# Nanobody design against a Pyramidobacter VRR-NUC domain protein

The surface covered by this nanobody, on a VRR-NUC domain-containing protein from Pyramidobacter, combines a short strand, helical faces and neighbouring loops. It is largely nonpolar, with charged residues among the exposed side chains.

Target sequence: MLEKDLEKYFNAAAERKGYMSLKFVSPAWRGVPDRIVFGAGRCYLVEFKNGLEGRLSKLQEFMFWRFKIRGFPVTVLRTKEEVDLFVDGLSSVRLSASGDRVDP

Starting nanobody: QVQLVESGGGSVQAGGSLRLSCAASGSTALIATVGWFRQAPGKEREGVAALNINLGRTYYANSVKGRFTVSLDNAKNTVYLQMNSLKPEDTALYYCAALDTLTKYLLKPSEYDYWGQGTQVTVSA

Computed backbone of the complex, before any changes:
Amino acid sequence: MLEKDLEKYFNAAAERKGYMSLKFVSPAWRGVPDRIVFGAGRCYLVEFKNGLEGRLSKLQEFMFWRFKIRGFPVTVLRTKEEVDLFVDGLSSVRLSASGDRVDP
Amino acid sequence: QVQLVESGGGSVQAGGSLRLSCAASGSTALIATVGWFRQAPGKEREGVAALNINLGRTYYANSVKGRFTVSLDNAKNTVYLQMNSLKPEDTALYYCAALDTLTKYLLKPSEYDYWGQGTQVTVSA
């Protein structure tokens, strides 16, 4: 499975649980994870890796460590099974017809 | 290359408490799952408690529910096991273990790649 296909699969699964997944872009800082994900009052950082690219670069390792020590460990997802396990573990978020948050 | 070092073991009377620590070092950025395991003499190693680091979800063996609590300090790269209301049957060598993926089988020893050397817990009647 291509990395872009895994990311698309993740975004669909997270959205079904009411989570907003955004592409994480930092022009000044290299090595940020692929996505920042919001829901249920939580923020998650997610990186996708596939096949021979299953390793973090040195830049990514340092940047991910910087997030981790501030309480935002980056989740690295490599397979559909890992995506399913992660998303199944998220608390569901239901929104009203107006888009306001509704706790289950 | 992850190294795990347990500490906090010792001897205590039944009803007492101990707090175990598992300090992680090395390439820890990818660690997703941490588990506590124990092995009494002549018995198989068994899962006690586990934590999914990123989701914050905790899992416990039925024999320790309500008595043991697992927690994490991300800044210190340290996982804790608070053990309350200790019983003689809790006597064992306690190990922490880590895995850089997610798993359904968080209390299964065969799932884990990195292991500490263990710390002894002895609970006397």

All structures and gains or losses in binding are computed, and none has been checked by experiment. Numbering runs sequentially along each chain, with no antibody scheme.

At the start, binder CDR1 meets target L56, K68 and V76. CDR2 runs from target P73 and T75 to F86, G89 and L90, while CDR3 reaches target R78, L85 and F86. Each variant changes the nanobody and is compared with the running best, initially this design.

## L55A and R57K

With L55A and R57K in CDR2, the predicted effect is neutral, and the starting design stays. Alanine keeps leucine's contacts with target F86 and G89 but loses L90. Lysine trades arginine's hydrogen bond to the target G89 backbone for a salt bridge with target D88. Gains and losses may cancel.

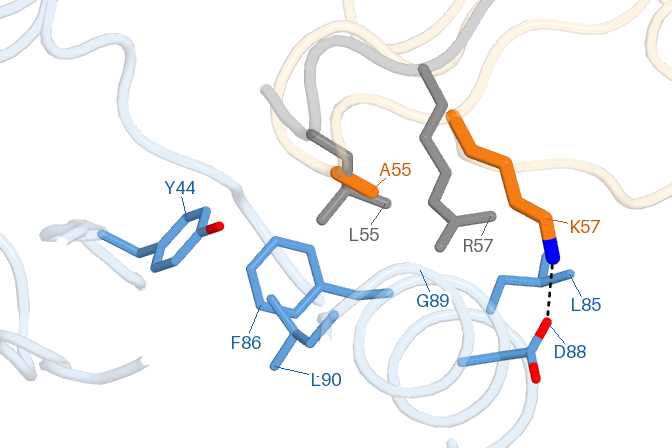
L55A and R57K near target F86, D88, G89 and L90, with old side chains gray, new ones orange and target residues blue. Throughout, dashed lines are the polar contacts of just the one model drawn; the text counts only contacts that most of the models share.

## N54V

N54V in CDR2 gives a poorer predicted binder and is dropped. Asparagine lies against target P73 and T75, hydrogen bonding to the latter. Valine's side chain cannot make that bond, a possible cause, though the variant cannot be placed reliably.

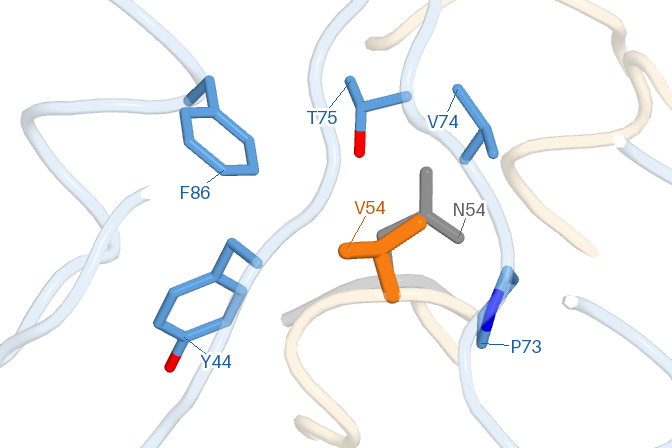
N54V beside target P73, V74 and T75.

## L30D and K104S

Combining L30D in CDR1 with K104S in CDR3 is predicted to be severely harmful. Binder L30 rests on target L56 and V76, whereas K104 only grazes target L85. A charge on that nonpolar patch is the likelier problem, but the changes come together and the variant's position is uncertain. Neither is kept.

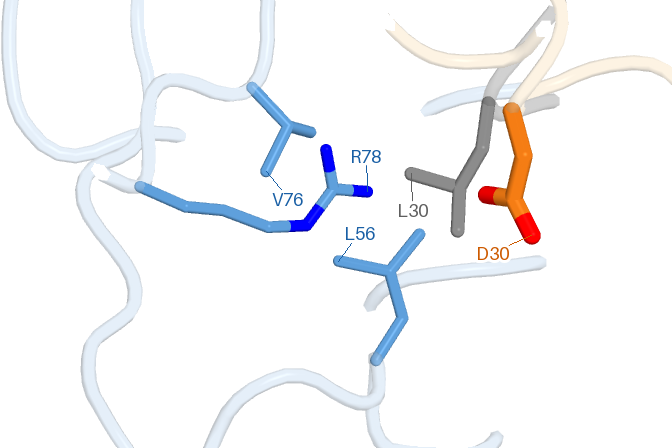
L30D near target L56, V76 and R78, with the variant overlaid on the earlier design's pose.

## N54Y

N54Y ranks higher and becomes the running best. In place of asparagine's contacts with target P73 and T75, tyrosine lies against target V74, T75 and F86 and hydrogen bonds to the V76 backbone. A broad ring with a polar tip seems suited to a strand offering both side chains and exposed backbone. Elsewhere, binder D100 gains a salt bridge with target R78, and binder T28 loses its hydrogen bond to target K68.

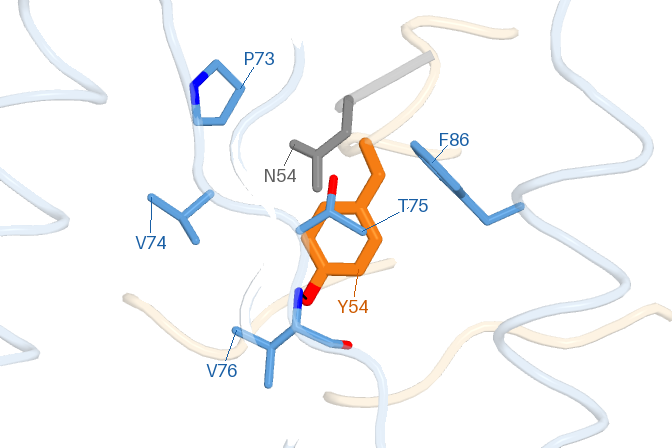
N54Y among target V74, T75, V76 and F86.

## T28I and A29V

The CDR1 pair T28I and A29V is predicted to be beneficial, and both are carried forward. Binder position 28 only brushes target K68 with either residue. Alanine 29 hardly reaches target L56 and E61, but valine settles against the helical F64 and W65. That added nonpolar contact is the more plausible source of the gain.

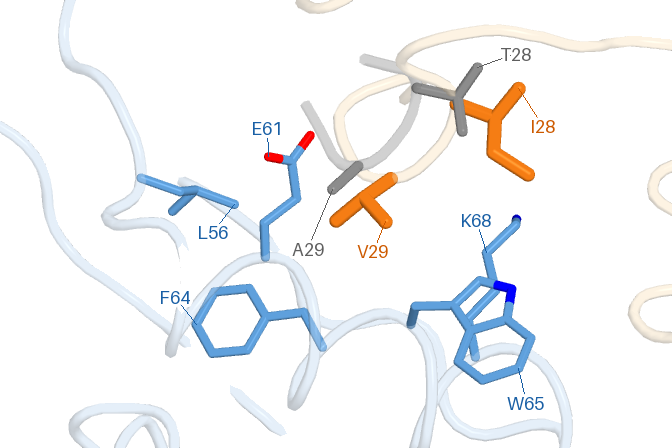
T28I and A29V near target E61, F64, W65 and K68.

## L55G and T101Y

L55G in CDR2 with T101Y in CDR3 ranks lower and is discarded. Glycine gives up leucine's contacts with target F86, G89 and L90, and tyrosine only skims target R78 and E82, where threonine rested on E82. Binder Y54 also loses its backbone hydrogen bond. Either change could be responsible.

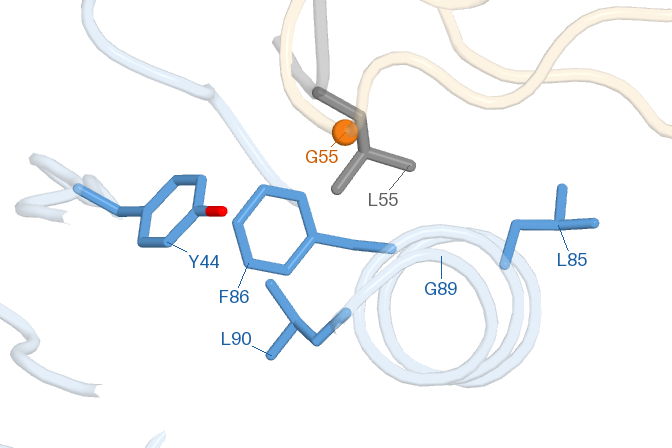
L55G beside target F86, G89 and L90.

## L99R

L99R in CDR3 is predicted to be harmless but brings no gain, so it is not retained. Neither side chain makes lasting contact with the target, which probably explains the indifference.

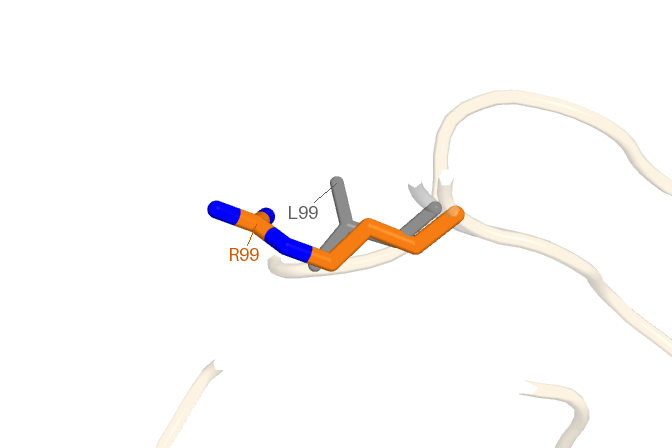
L99R, with no target residue close enough to draw.

## I28T and T101R

I28T and T101R together yield a better predicted binder, the new running best. The restored threonine in CDR1 remains marginal to target K68. In CDR3, arginine replaces threonine's contact with target E82 with only a glancing approach to R78 and E82. Binder framework residue N74 regains contact with target K68, but the contacts do not clearly explain the improvement.

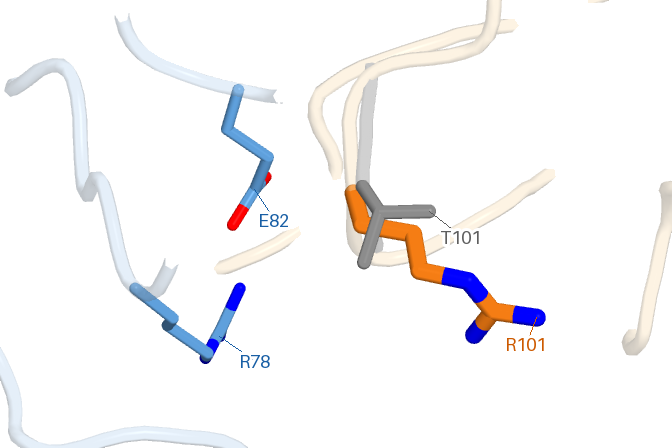
T101R near target R78 and E82.

## D100Y and L102F

The predicted effect of D100Y with L102F, both in CDR3, is strongly negative, and the pair is dropped. Binder position 100 keeps its backbone hydrogen bond to target R78. Phenylalanine keeps leucine's contacts with target L85 and F86 and its backbone bond to E82, and also presses against E82. Binder L55 loses target L90, so the added bulk may shift the fit.

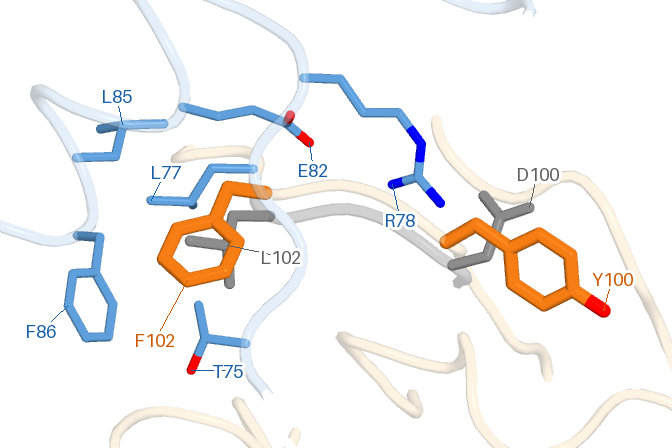
D100Y and L102F near target R78, E82, L85 and F86.

## D100R and L102F

Pairing D100R with L102F also ranks far lower and is set aside. The backbone bond from binder position 100 to target R78 survives, and phenylalanine now reaches target T75 and L77 too. However, binder Y54 loses its bond to target V76. The shared ring may crowd this site, although both variants also remove the aspartate.

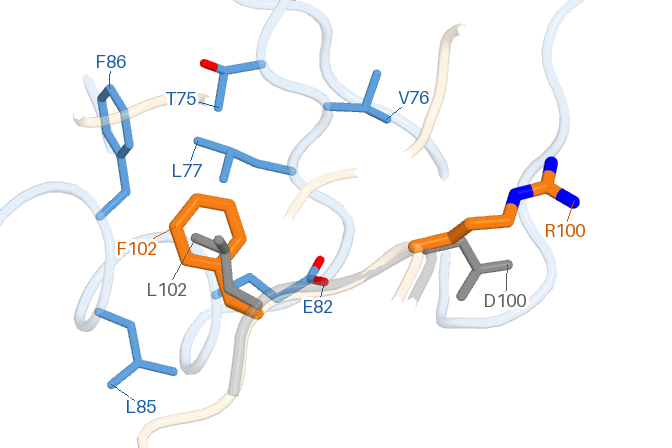
D100R and L102F near target T75, L77, E82, L85 and F86.

## Y54W

Y54W is predicted to be neutral, so tyrosine stays. Tryptophan lies along target V74, T75 and V76, losing F86, and bonds to the backbone of V74 instead of V76. Another large ring that donates a hydrogen bond apparently serves about as well.

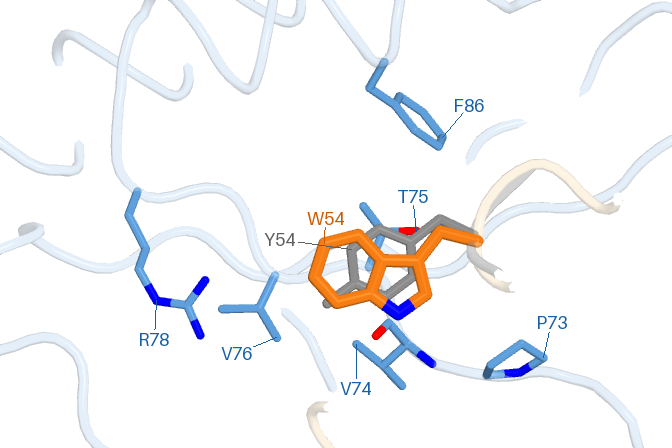
Y54W beside target V74, T75, V76 and F86.

## I53V

I53V in CDR2 ranks level with the running best and is not adopted. Valine touches target P73 just as isoleucine does, suggesting that the extra carbon is dispensable.

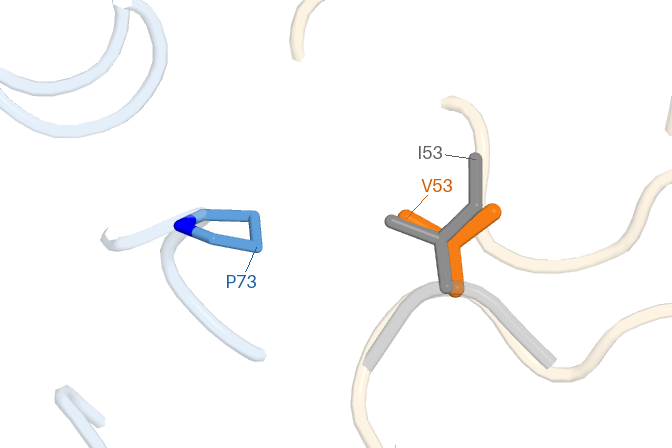
I53V next to target P73.

## I53K and L55I

With I53K and L55I, the variant is a much poorer predicted binder and is discarded. Lysine leaves target P73 and brings its positive charge close to target K68. Isoleucine keeps target F86 and G89 but exchanges L90 for Y44. Repulsion is a plausible cause, though a cost from L55I cannot be excluded.

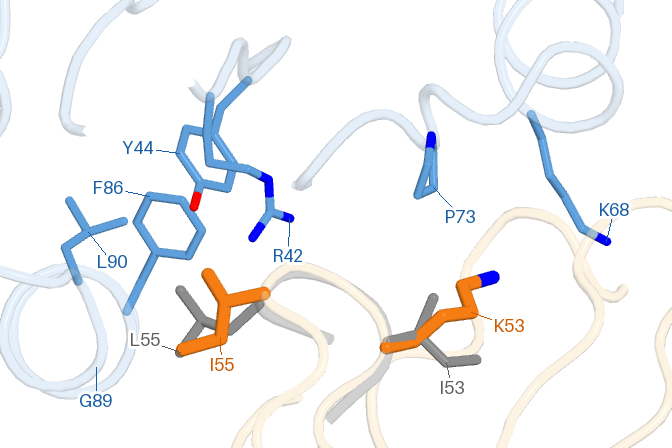
I53K and L55I near target Y44, K68, P73, F86 and G89.

## Y54F

Y54F is predicted to be deleterious, and tyrosine again stays. Phenylalanine preserves the contacts with target V74, T75 and F86 but lacks the hydroxyl that bonds to the V76 backbone. This single change suggests that the hydrogen bond contributes alongside the ring.

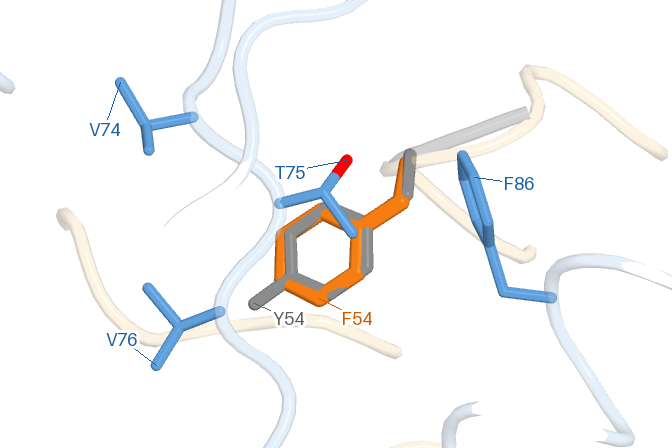
Y54F among target V74, T75, V76 and F86.

## L30Y and D100R

L30Y plus D100R leaves the ranking about the same, and neither is kept. Tyrosine loses leucine's contact with target V76 but touches L56 and E61, hydrogen bonding to E61 and the L56 backbone. Arginine preserves the backbone bond to target R78. D100R is tolerated here, which points toward L102F in the earlier losses, unless L30Y is masking a cost.

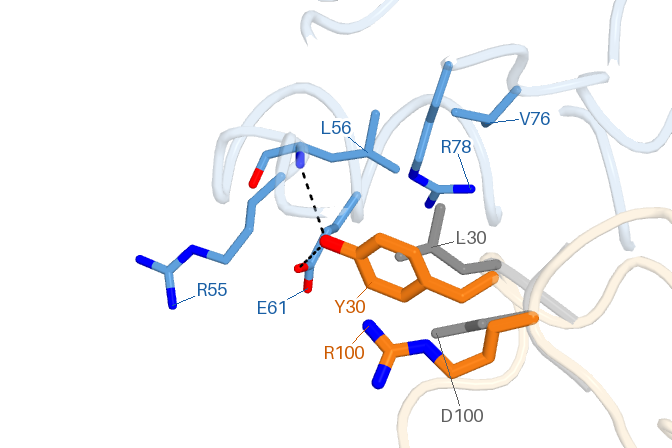
L30Y and D100R near target L56, E61, V76 and R78.

## Y54E and L55S

Y54E with L55S is predicted to be very harmful and is dropped. Glutamate moves toward target Y44 and P73, keeping F86 but losing V74, T75 and the V76 bond. Serine abandons target F86, G89 and L90 and scarcely reaches R42. These polar residues probably cover the nonpolar surface poorly.

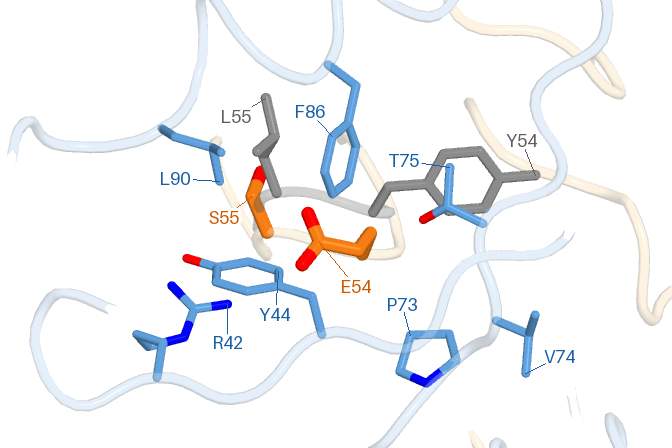
Y54E and L55S near target R42, Y44, P73 and F86.

## L30F and R101P

L30F with R101P ranks far lower and is not kept. Binder L30 sits on target L56 and V76, and R101 is peripheral, but the variant has no trustworthy placement for comparison. Proline may distort CDR3, or phenylalanine may fit poorly without tyrosine's hydrogen bonds.

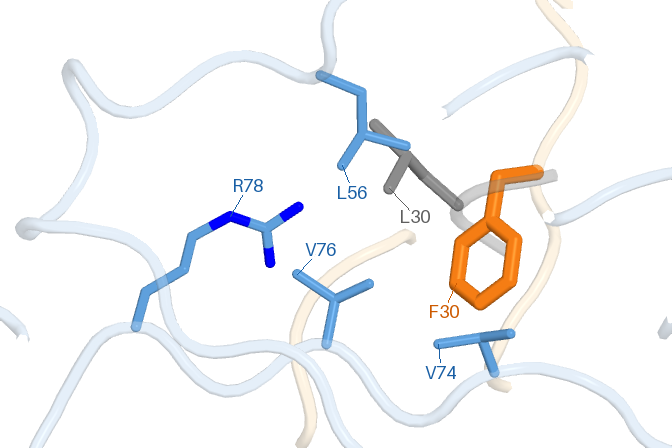
L30F near target L56 and V76, with the variant overlaid on the earlier design's pose.

## The final design

The overall best carries A29V, N54Y and T101R. It ranks far above the start, and its interface is predicted with confidence.

Final sequence: QVQLVESGGGSVQAGGSLRLSCAASGSTVLIATVGWFRQAPGKEREGVAALNIYLGRTYYANSVKGRFTVSLDNAKNTVYLQMNSLKPEDTALYYCAALDRLTKYLLKPSEYDYWGQGTQVTVSA

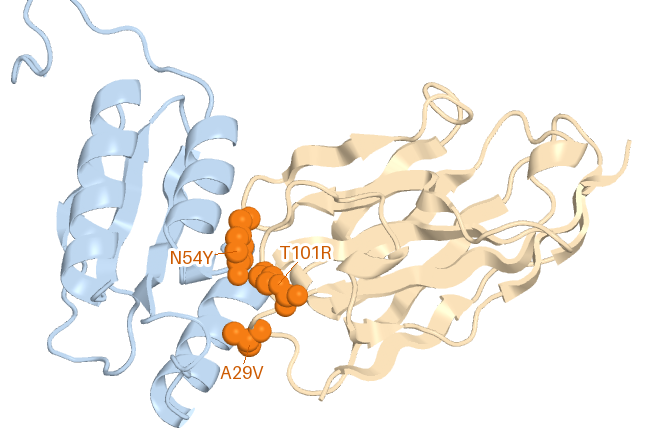
The final complex, with the target pale blue, the binder pale orange and side chains that differ from the start as orange spheres.

## What this target wants

The predictions most clearly favor a large aromatic hydrogen-bond donor, tyrosine or tryptophan, at binder position 54, against the target's V74–V76 strand. Around it they favor aliphatic binder residues: V29 on target F64 and W65, L30 on L56 and V76, isoleucine or valine 53 on P73, L55 on F86, G89 and L90, and L102 on L85 and F86. Tyrosine at 30 and alanine at 55 are tolerated in the pairs tried.

Hydrogen bonds complete the modelled interface, from binder R57 to the target G89 backbone, binder N77 to target K68, and the backbone of binder D100 and L102 to target R78 and E82. Binder R101 arrives in a favorable pair, but its role is unclear.

The predictions disfavor valine or phenylalanine at binder position 54. On the weaker evidence of paired changes, they also argue against charge at 30, 53 or 54, glycine or serine at 55, proline at 101 and phenylalanine at 102.